# A nanobody against a phage tail assembly protein

The site on this phage tail assembly protein posed a problem of mixed chemistry. Its helices displayed aromatic and aliphatic side chains right beside acidic ones, so a binder had to cover a greasy surface while accommodating charges that are costly to strip of water.

Target sequence: MAITAEAPRGGLVEELGGISYTFVLRIKEIERFEDKHRGVFEFWDSFFERSSKPTSTEIKDLLALGLVGGGLKDQEADAIIEDCSPADYLRLYQIAQAVLGIAFMPDAFASEPKKKVTRKSKQGLKSVK

Starting nanobody sequence: QVQLQESGGGLVQAGGSLRLSCAASGNISGIFYSGWYRQAPGKEREFVASIFSGGSTYYADSVKGRFTISRDNAKNTVYLQMNSLKPEDTAVYYCAVVTVRRGPIPIFEKYWGQGTQVTVSS

Predicted structure:
């Protein structure tokens, strides 16, 4: 299931406990995070601020939601993240920041950009908080 | 290393308009997004608006419909058009840029300008 392959568009593949997992945050996962915690952009900014830093619960919940977006069920995702120790926290923090950044701009992180037959300019989606 | 220069602040009467500019220089490849933040006396710095390199924009609820963020890639400059200004918009406005370096896991760094004062009088 966690097969060594390139991450999907908008996703990140990282190892936890020697097993590769796919993290993807789509709008549905982002909305679930915001329902429990704070606005996702405010949360993203908190990685860079001295005050209001991400809490361990926010990091763990974001990563579990990333695993759900990557195909796992809620209980499986929670179990994986709950098995991590405090020694893993800095890595979890970095993964959470990266997966959220990738979700904001998936095409900027593709491992090899595909050649497109046609390129369309799309209006950006506005995020309302 | 990225250097940011804000300009366009000043004193304006309520209901008026200002346009802030933020020129980026230095090692500007890899800019992921640019944003505006503000800090009023005695308050924490707060998010105002952002624009990602792909063009998507986000606004704080308090400024939606009145402020517009935009970018001129040829000049490496980000703008904040502020209309219908209110006394509560009075603050030091800071430009910020986040850069990203690619790798097995991306690394993000944030850079700040020096700030420009906006004062809205009644």

All structures and effects on binding described here came from computation, and none was tested by experiment. Residues are numbered sequentially along each chain, without an antibody numbering scheme. Each candidate was made by swapping binder residues in the best design so far, called the working design, and was compared with it.

## The aromatic patch and its acidic rim

When F32L+F52N+G54Y was put into the binder, predicted affinity for the target fell. The binder's F32, in CDR1, had rested against target W44, G101, M105 and F109. In CDR2, F52 had covered target F41, F104 and M105, while G54 only grazed that methionine. The candidate could not be placed reliably on the target. Removing two rings from a hydrophobic patch was a plausible cause, although the added tyrosine could also have interfered.

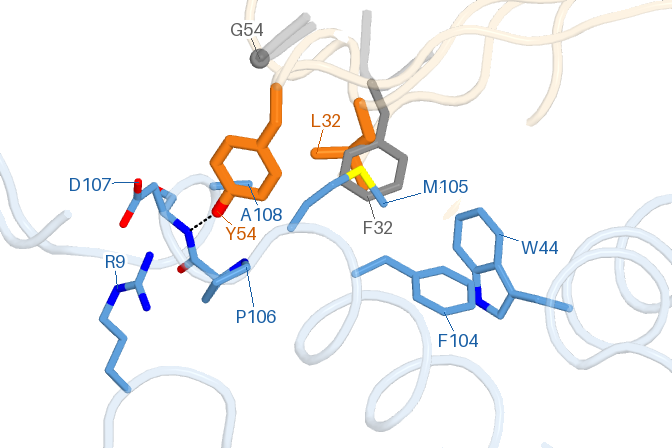
F32L and G54Y near target W44, F104 and M105, with old side chains in gray, new ones in orange and target residues in blue. These views use one predicted model apiece and draw its polar contacts as dashes; the text counts only contacts that most of the models share.

Under Y33I+P104A, computed affinity held about steady. The binder's Y33, in CDR1, had lain against target F41 and W44 and hydrogen-bonded to D45, whereas I33 only brushed target A108. In CDR3, P104 had skimmed target L12 and E14, and A104 instead skimmed target F41. The candidate bound in a different orientation, so the tie said little about the tyrosine's worth in the original one. The working design was kept.

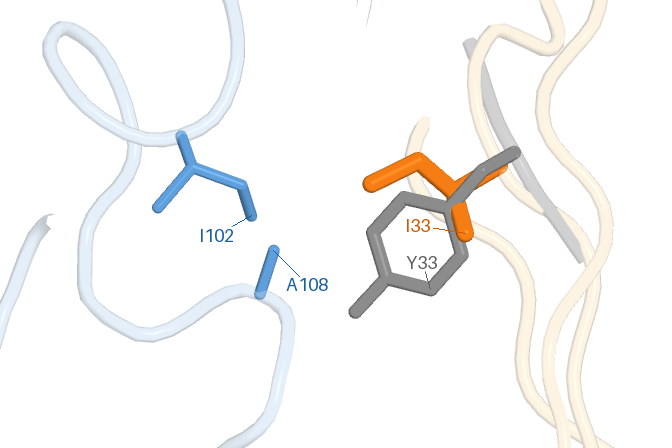
Y33I near target I102 and A108, with the old binder laid onto the new pose.

In the calculations, K110R appeared to boost binding. The binder's K110, at the base of CDR3, had formed salt bridges with target D45 and E49 and leaned on F48. Arginine gave up the bridge to D45, kept the other contacts and added a hydrogen bond to the backbone of target F48. Its broad guanidinium group probably suited a spot where a carboxylate and a backbone carbonyl lay close together. This candidate became the working design.

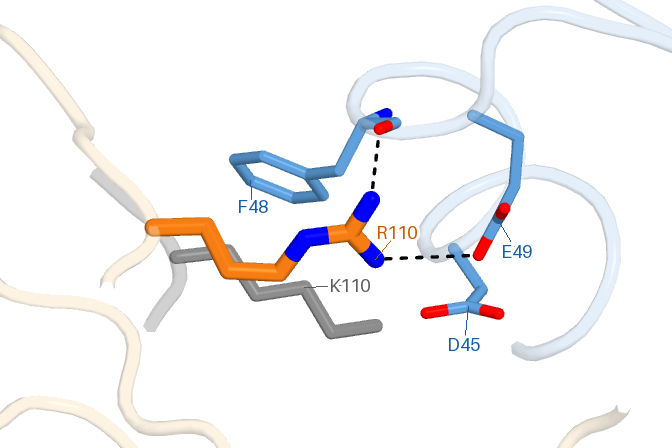
K110R beside target D45, F48 and E49.

With F32W+P106A+F108R in place, the candidate was predicted to be a poorer binder than the working design. Its orientation changed, and W32 retained much of the old phenylalanine's footprint. In CDR3, however, A106 lost the proline's contacts with target A98 and F109. The binder's F108 had nestled among target W44, F48, Q97 and F109, while R108 reached only target M105. The loss of hydrophobic cover by CDR3 may have outweighed anything the tryptophan offered.

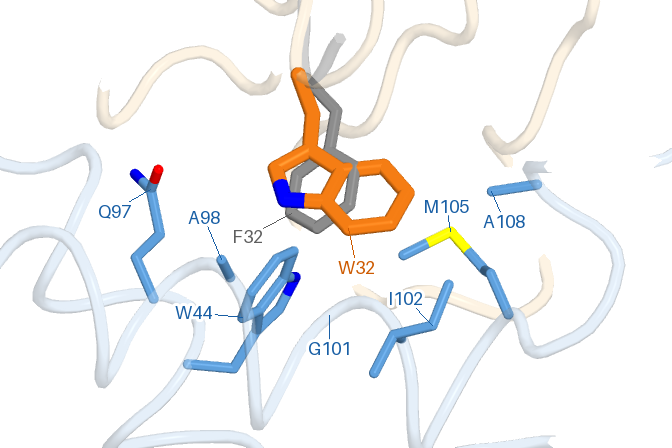
F32W near target W44, G101, I102, M105 and A108, with the old binder laid onto the new pose.

The model indicated that R110M greatly weakened the interface, and it found no dependable arrangement for the complex. Methionine could in principle have leaned on target F48, but it could supply neither the salt bridge to E49 nor the side-chain hydrogen bond to the F48 backbone. Since lysine had also served here, the result suggested that the position needed a positive charge as well as length.

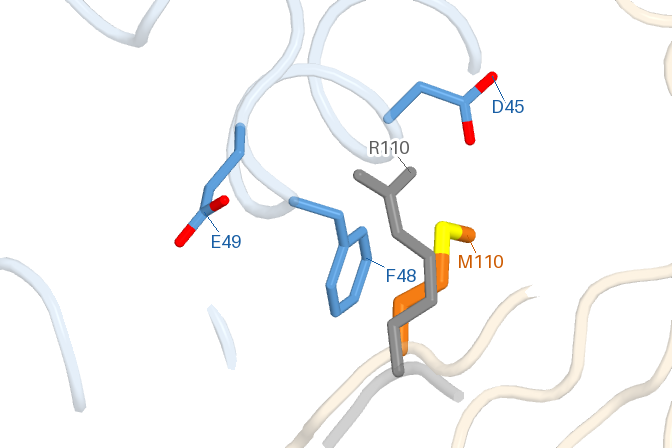
R110M beside target D45, F48 and E49.

## CDR3 along the helices

When F32P+G54S+F108Y was introduced, predicted affinity dropped. The binder's Y108 stayed against target W44, F48 and Q97, traded F109 for A98, G101 and M105, and hydrogen-bonded to the backbone of target I102. Binder I105 also reached target L12. Against these gains, P32 touched only target M105 and A108, S54 made no lasting contact, and binder R102 lost its hydrogen bond to the backbone of target A108. Removing the ring at binder position 32 may have cost more than the new contacts repaid.

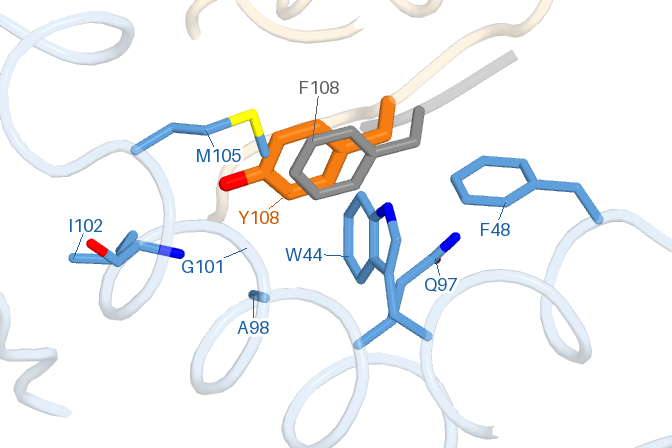
F108Y among target W44, F48, Q97, G101 and I102.

Under I105Y, computed affinity went down sharply. The binder's I105, in CDR3, had fitted against target E14 on a strand and Q94, I95 and A98 on a helix. With tyrosine there, the binding geometry became uncertain. A long, rigid ring was probably a poor match for a niche that had accommodated a compact, branched side chain.

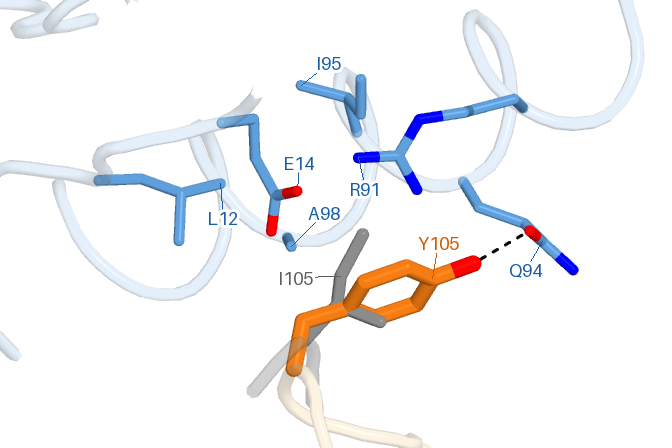
I105Y near target L12, E14, Q94, I95 and A98.

Y33R+F108Y appeared to compromise binding severely in the model, which yielded no trustworthy complex. Binder Y33 had covered target F41 and W44, and binder F108 had met W44 and its neighbors. Tyrosine at 108 had been compatible with a defined complex in an earlier candidate, so suspicion fell on the charge brought against the aromatic patch by R33, though neither swap was tested alone.

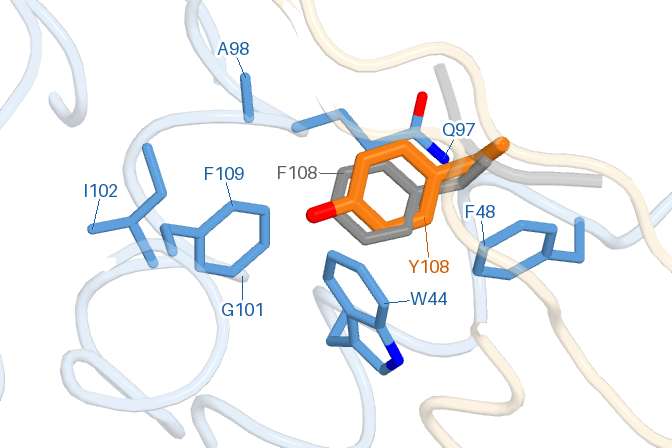
F108Y near target W44, F48, Q97 and F109, with the variant laid onto the earlier design's pose.

## The CDR2 flank

With S53D+Y58K+R110L in place, the working design was expected to remain the better binder. In CDR2, S53 had touched target M105 and Y58 had rested on target F41. The candidate put charges beside both nonpolar side chains and also removed the arginine that paired with target E49. No convincing placement emerged, and any of the three swaps could have contributed.

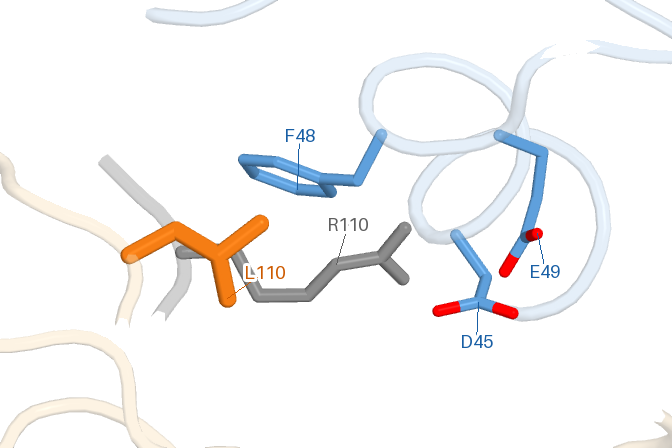
R110L near target D45, F48 and E49, with the variant laid onto the earlier design's pose.

The model indicated that G54N+Y58L greatly strengthened the interface. The binder's N54 settled against target M105, which glycine had scarcely reached, and L58 took over the tyrosine's contact with target F41. Elsewhere, binder R102 ceased to lie against target F109. A closer fit along CDR2 was a reasonable inference, but these modest changes did not fully explain so large a gain, and neither swap could be credited alone. Both were carried into the working design.

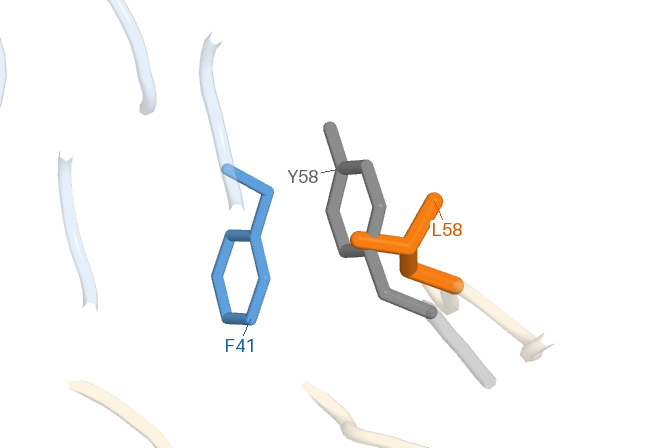
Y58L against target F41.

## The center of the site

When F108I was put into the binder, predicted affinity fell steeply, and the complex no longer had a well-defined geometry. The phenylalanine had spanned target W44, F48, Q97 and F109. Isoleucine was just as nonpolar, but shorter and branched near the backbone. This isolated swap suggested that the hollow favored the reach and flat face of a ring.

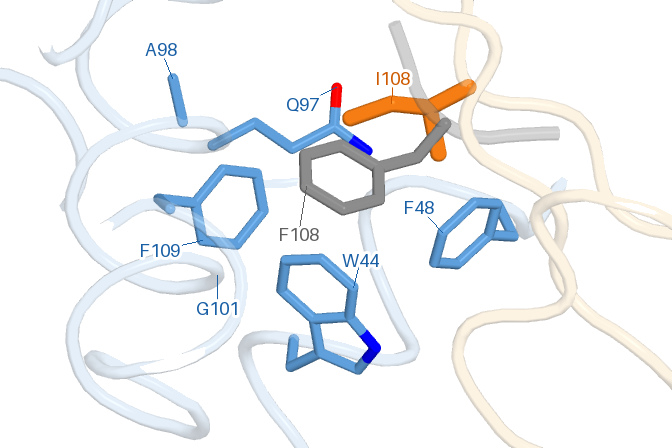
F108I near target W44, F48, Q97 and F109, with the variant laid onto the earlier design's pose.

Under Y33N+F108L, computed affinity also went far down. In the working design, binder Y33 lay against target F41 and W44 and hydrogen-bonded to the latter, whereas N33 hardly touched W44. Binder L108 reached target F48, Q97, A98 and F109 but missed W44. The binder shifted, gaining contacts through F32, V98 and I105, while F52 lost target F104 and R110 lost its backbone hydrogen bond to target F48. Taking two rings away from the target's tryptophan probably loosened the center of the interface.

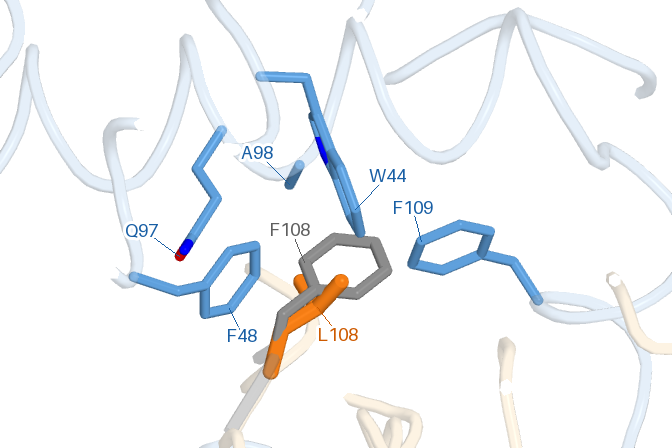
F108L near target W44, F48, Q97, A98 and F109, with the old binder laid onto the new pose.

In the calculations, L58I+I105M+F108P appeared to impair binding heavily. Yet the binder's I58 still touched target F41, its M105 added target I95 to E14 and Q94, and its P108 kept the phenylalanine's partners. Binder residues 102 to 104 even gained contacts with target E112 and K114. The contacts therefore did not explain the loss, although proline might have filled the hollow less completely or strained CDR3.

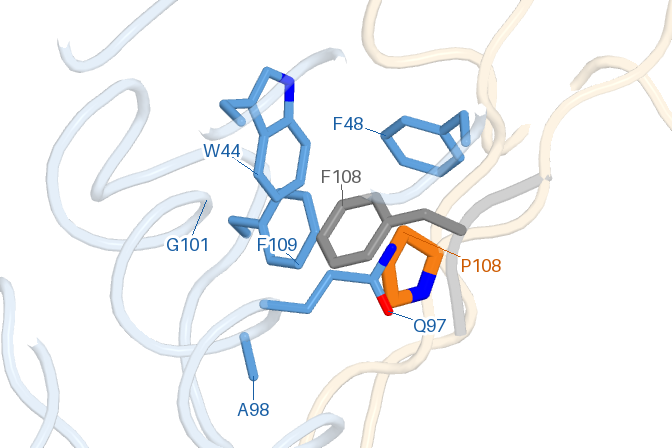
F108P among target W44, F48, Q97 and F109.

## The CDR3 tip and the margins

With T57Y+R102F+P106L in place, the working design was predicted to be outperformed. Binder position 57, in CDR2, made no lasting contact before or after. In CDR3, F102 exchanged the arginine's hydrogen bond to the backbone of target A108 for contact with target I3. L106 kept the proline's partners, target A98 and F109, and added I3 and I102. Binder I105 gained target L12, I95 and A98, while binder F108 lost target F109. A broader hydrophobic contact at the loop tip was the likely benefit, though the individual shares were unknown. All three swaps entered the working design.

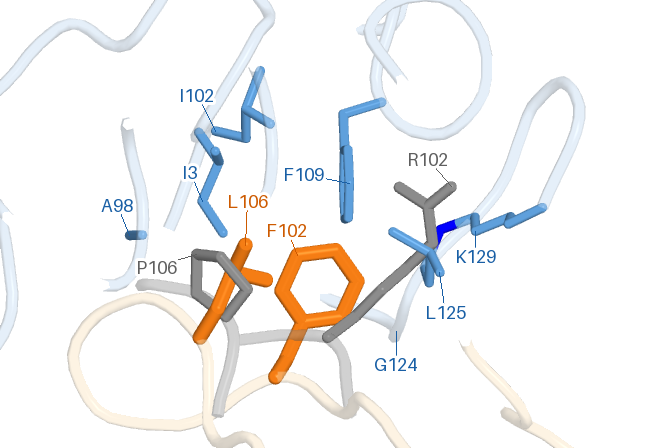
P106L and R102F near target I3, A98, I102 and F109.

The model indicated that S50P+F102H left the strength of the interface about unchanged. In CDR2, P50 pressed on target F41, which serine had only brushed, while binder H102 lost the phenylalanine's contact with target I3. The binder also shifted somewhat. The gain and loss may have cancelled, or both may have been minor, and the working design was retained.

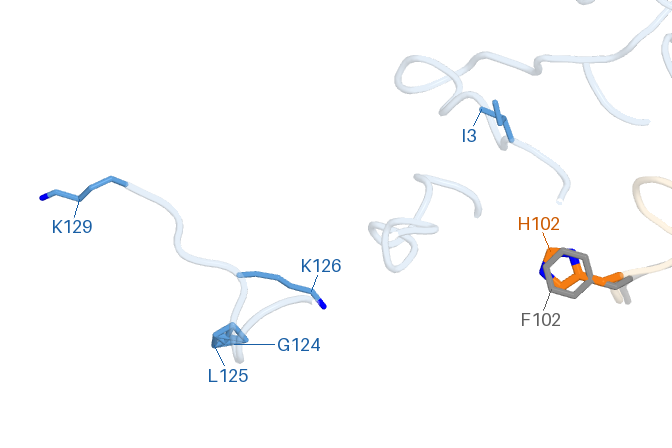
F102H near target I3, L125 and K129.

When R110S was introduced, predicted affinity plunged and no reliable complex was found. Serine was uncharged and presumably too short to replace the arginine's contacts with target F48 and E49. Together with the methionine result, this suggested that neither a small polar group nor a long neutral chain sufficed.

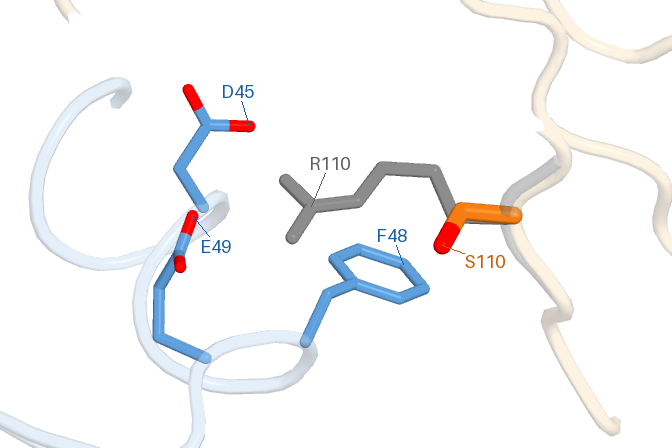
R110S near target D45, F48 and E49, with the variant laid onto the earlier design's pose.

## The interface as a whole

The best design carried G54N+T57Y+Y58L+R102F+P106L+K110R. It was predicted to bind far better than the starting nanobody, and its interface was modeled with confidence.

Final nanobody sequence: QVQLQESGGGLVQAGGSLRLSCAASGNISGIFYSGWYRQAPGKEREFVASIFSNGSYLYADSVKGRFTISRDNAKNTVYLQMNSLKPEDTAVYYCAVVTVRFGPILIFERYWGQGTQVTVSS

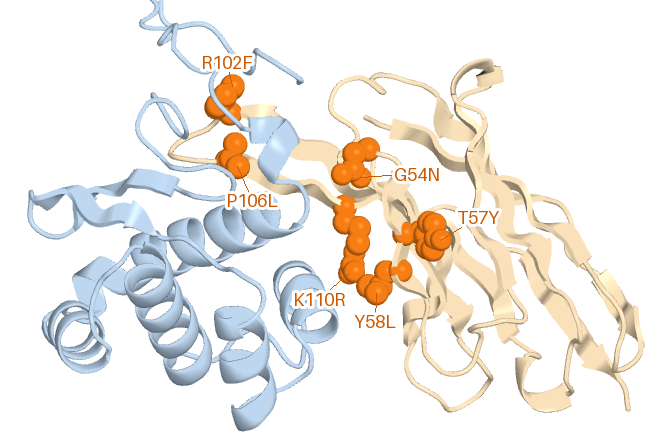
The whole final complex, with the target in pale blue, the binder in pale orange and the side chains that differ from the start as orange spheres.

The predictions favored an aromatic core with polar partners at its rim. The clearest preferences, each supported by single swaps, were for phenylalanine at binder position 108 against target W44, F48 and Q97, isoleucine over tyrosine at binder position 105, and a long cation, preferably arginine, at binder position 110 beside target F48 and E49. Evidence from combined swaps also favored keeping binder F32, Y33 and F52 over target F41, W44 and M105. The framework residues Y37 and F47, never varied, hydrogen-bonded to target D45 and covered target F41, respectively.

Around that core, the predictions favored binder N54 with L58 along target M105 and F41, and a hydrophobic CDR3 tip, with L106 reaching target I3, A98, I102 and F109. They weighed against shrinking the central rings, placing charges on the nonpolar patch, putting a bulky ring at binder position 105 and removing the positive charge that faced target E49.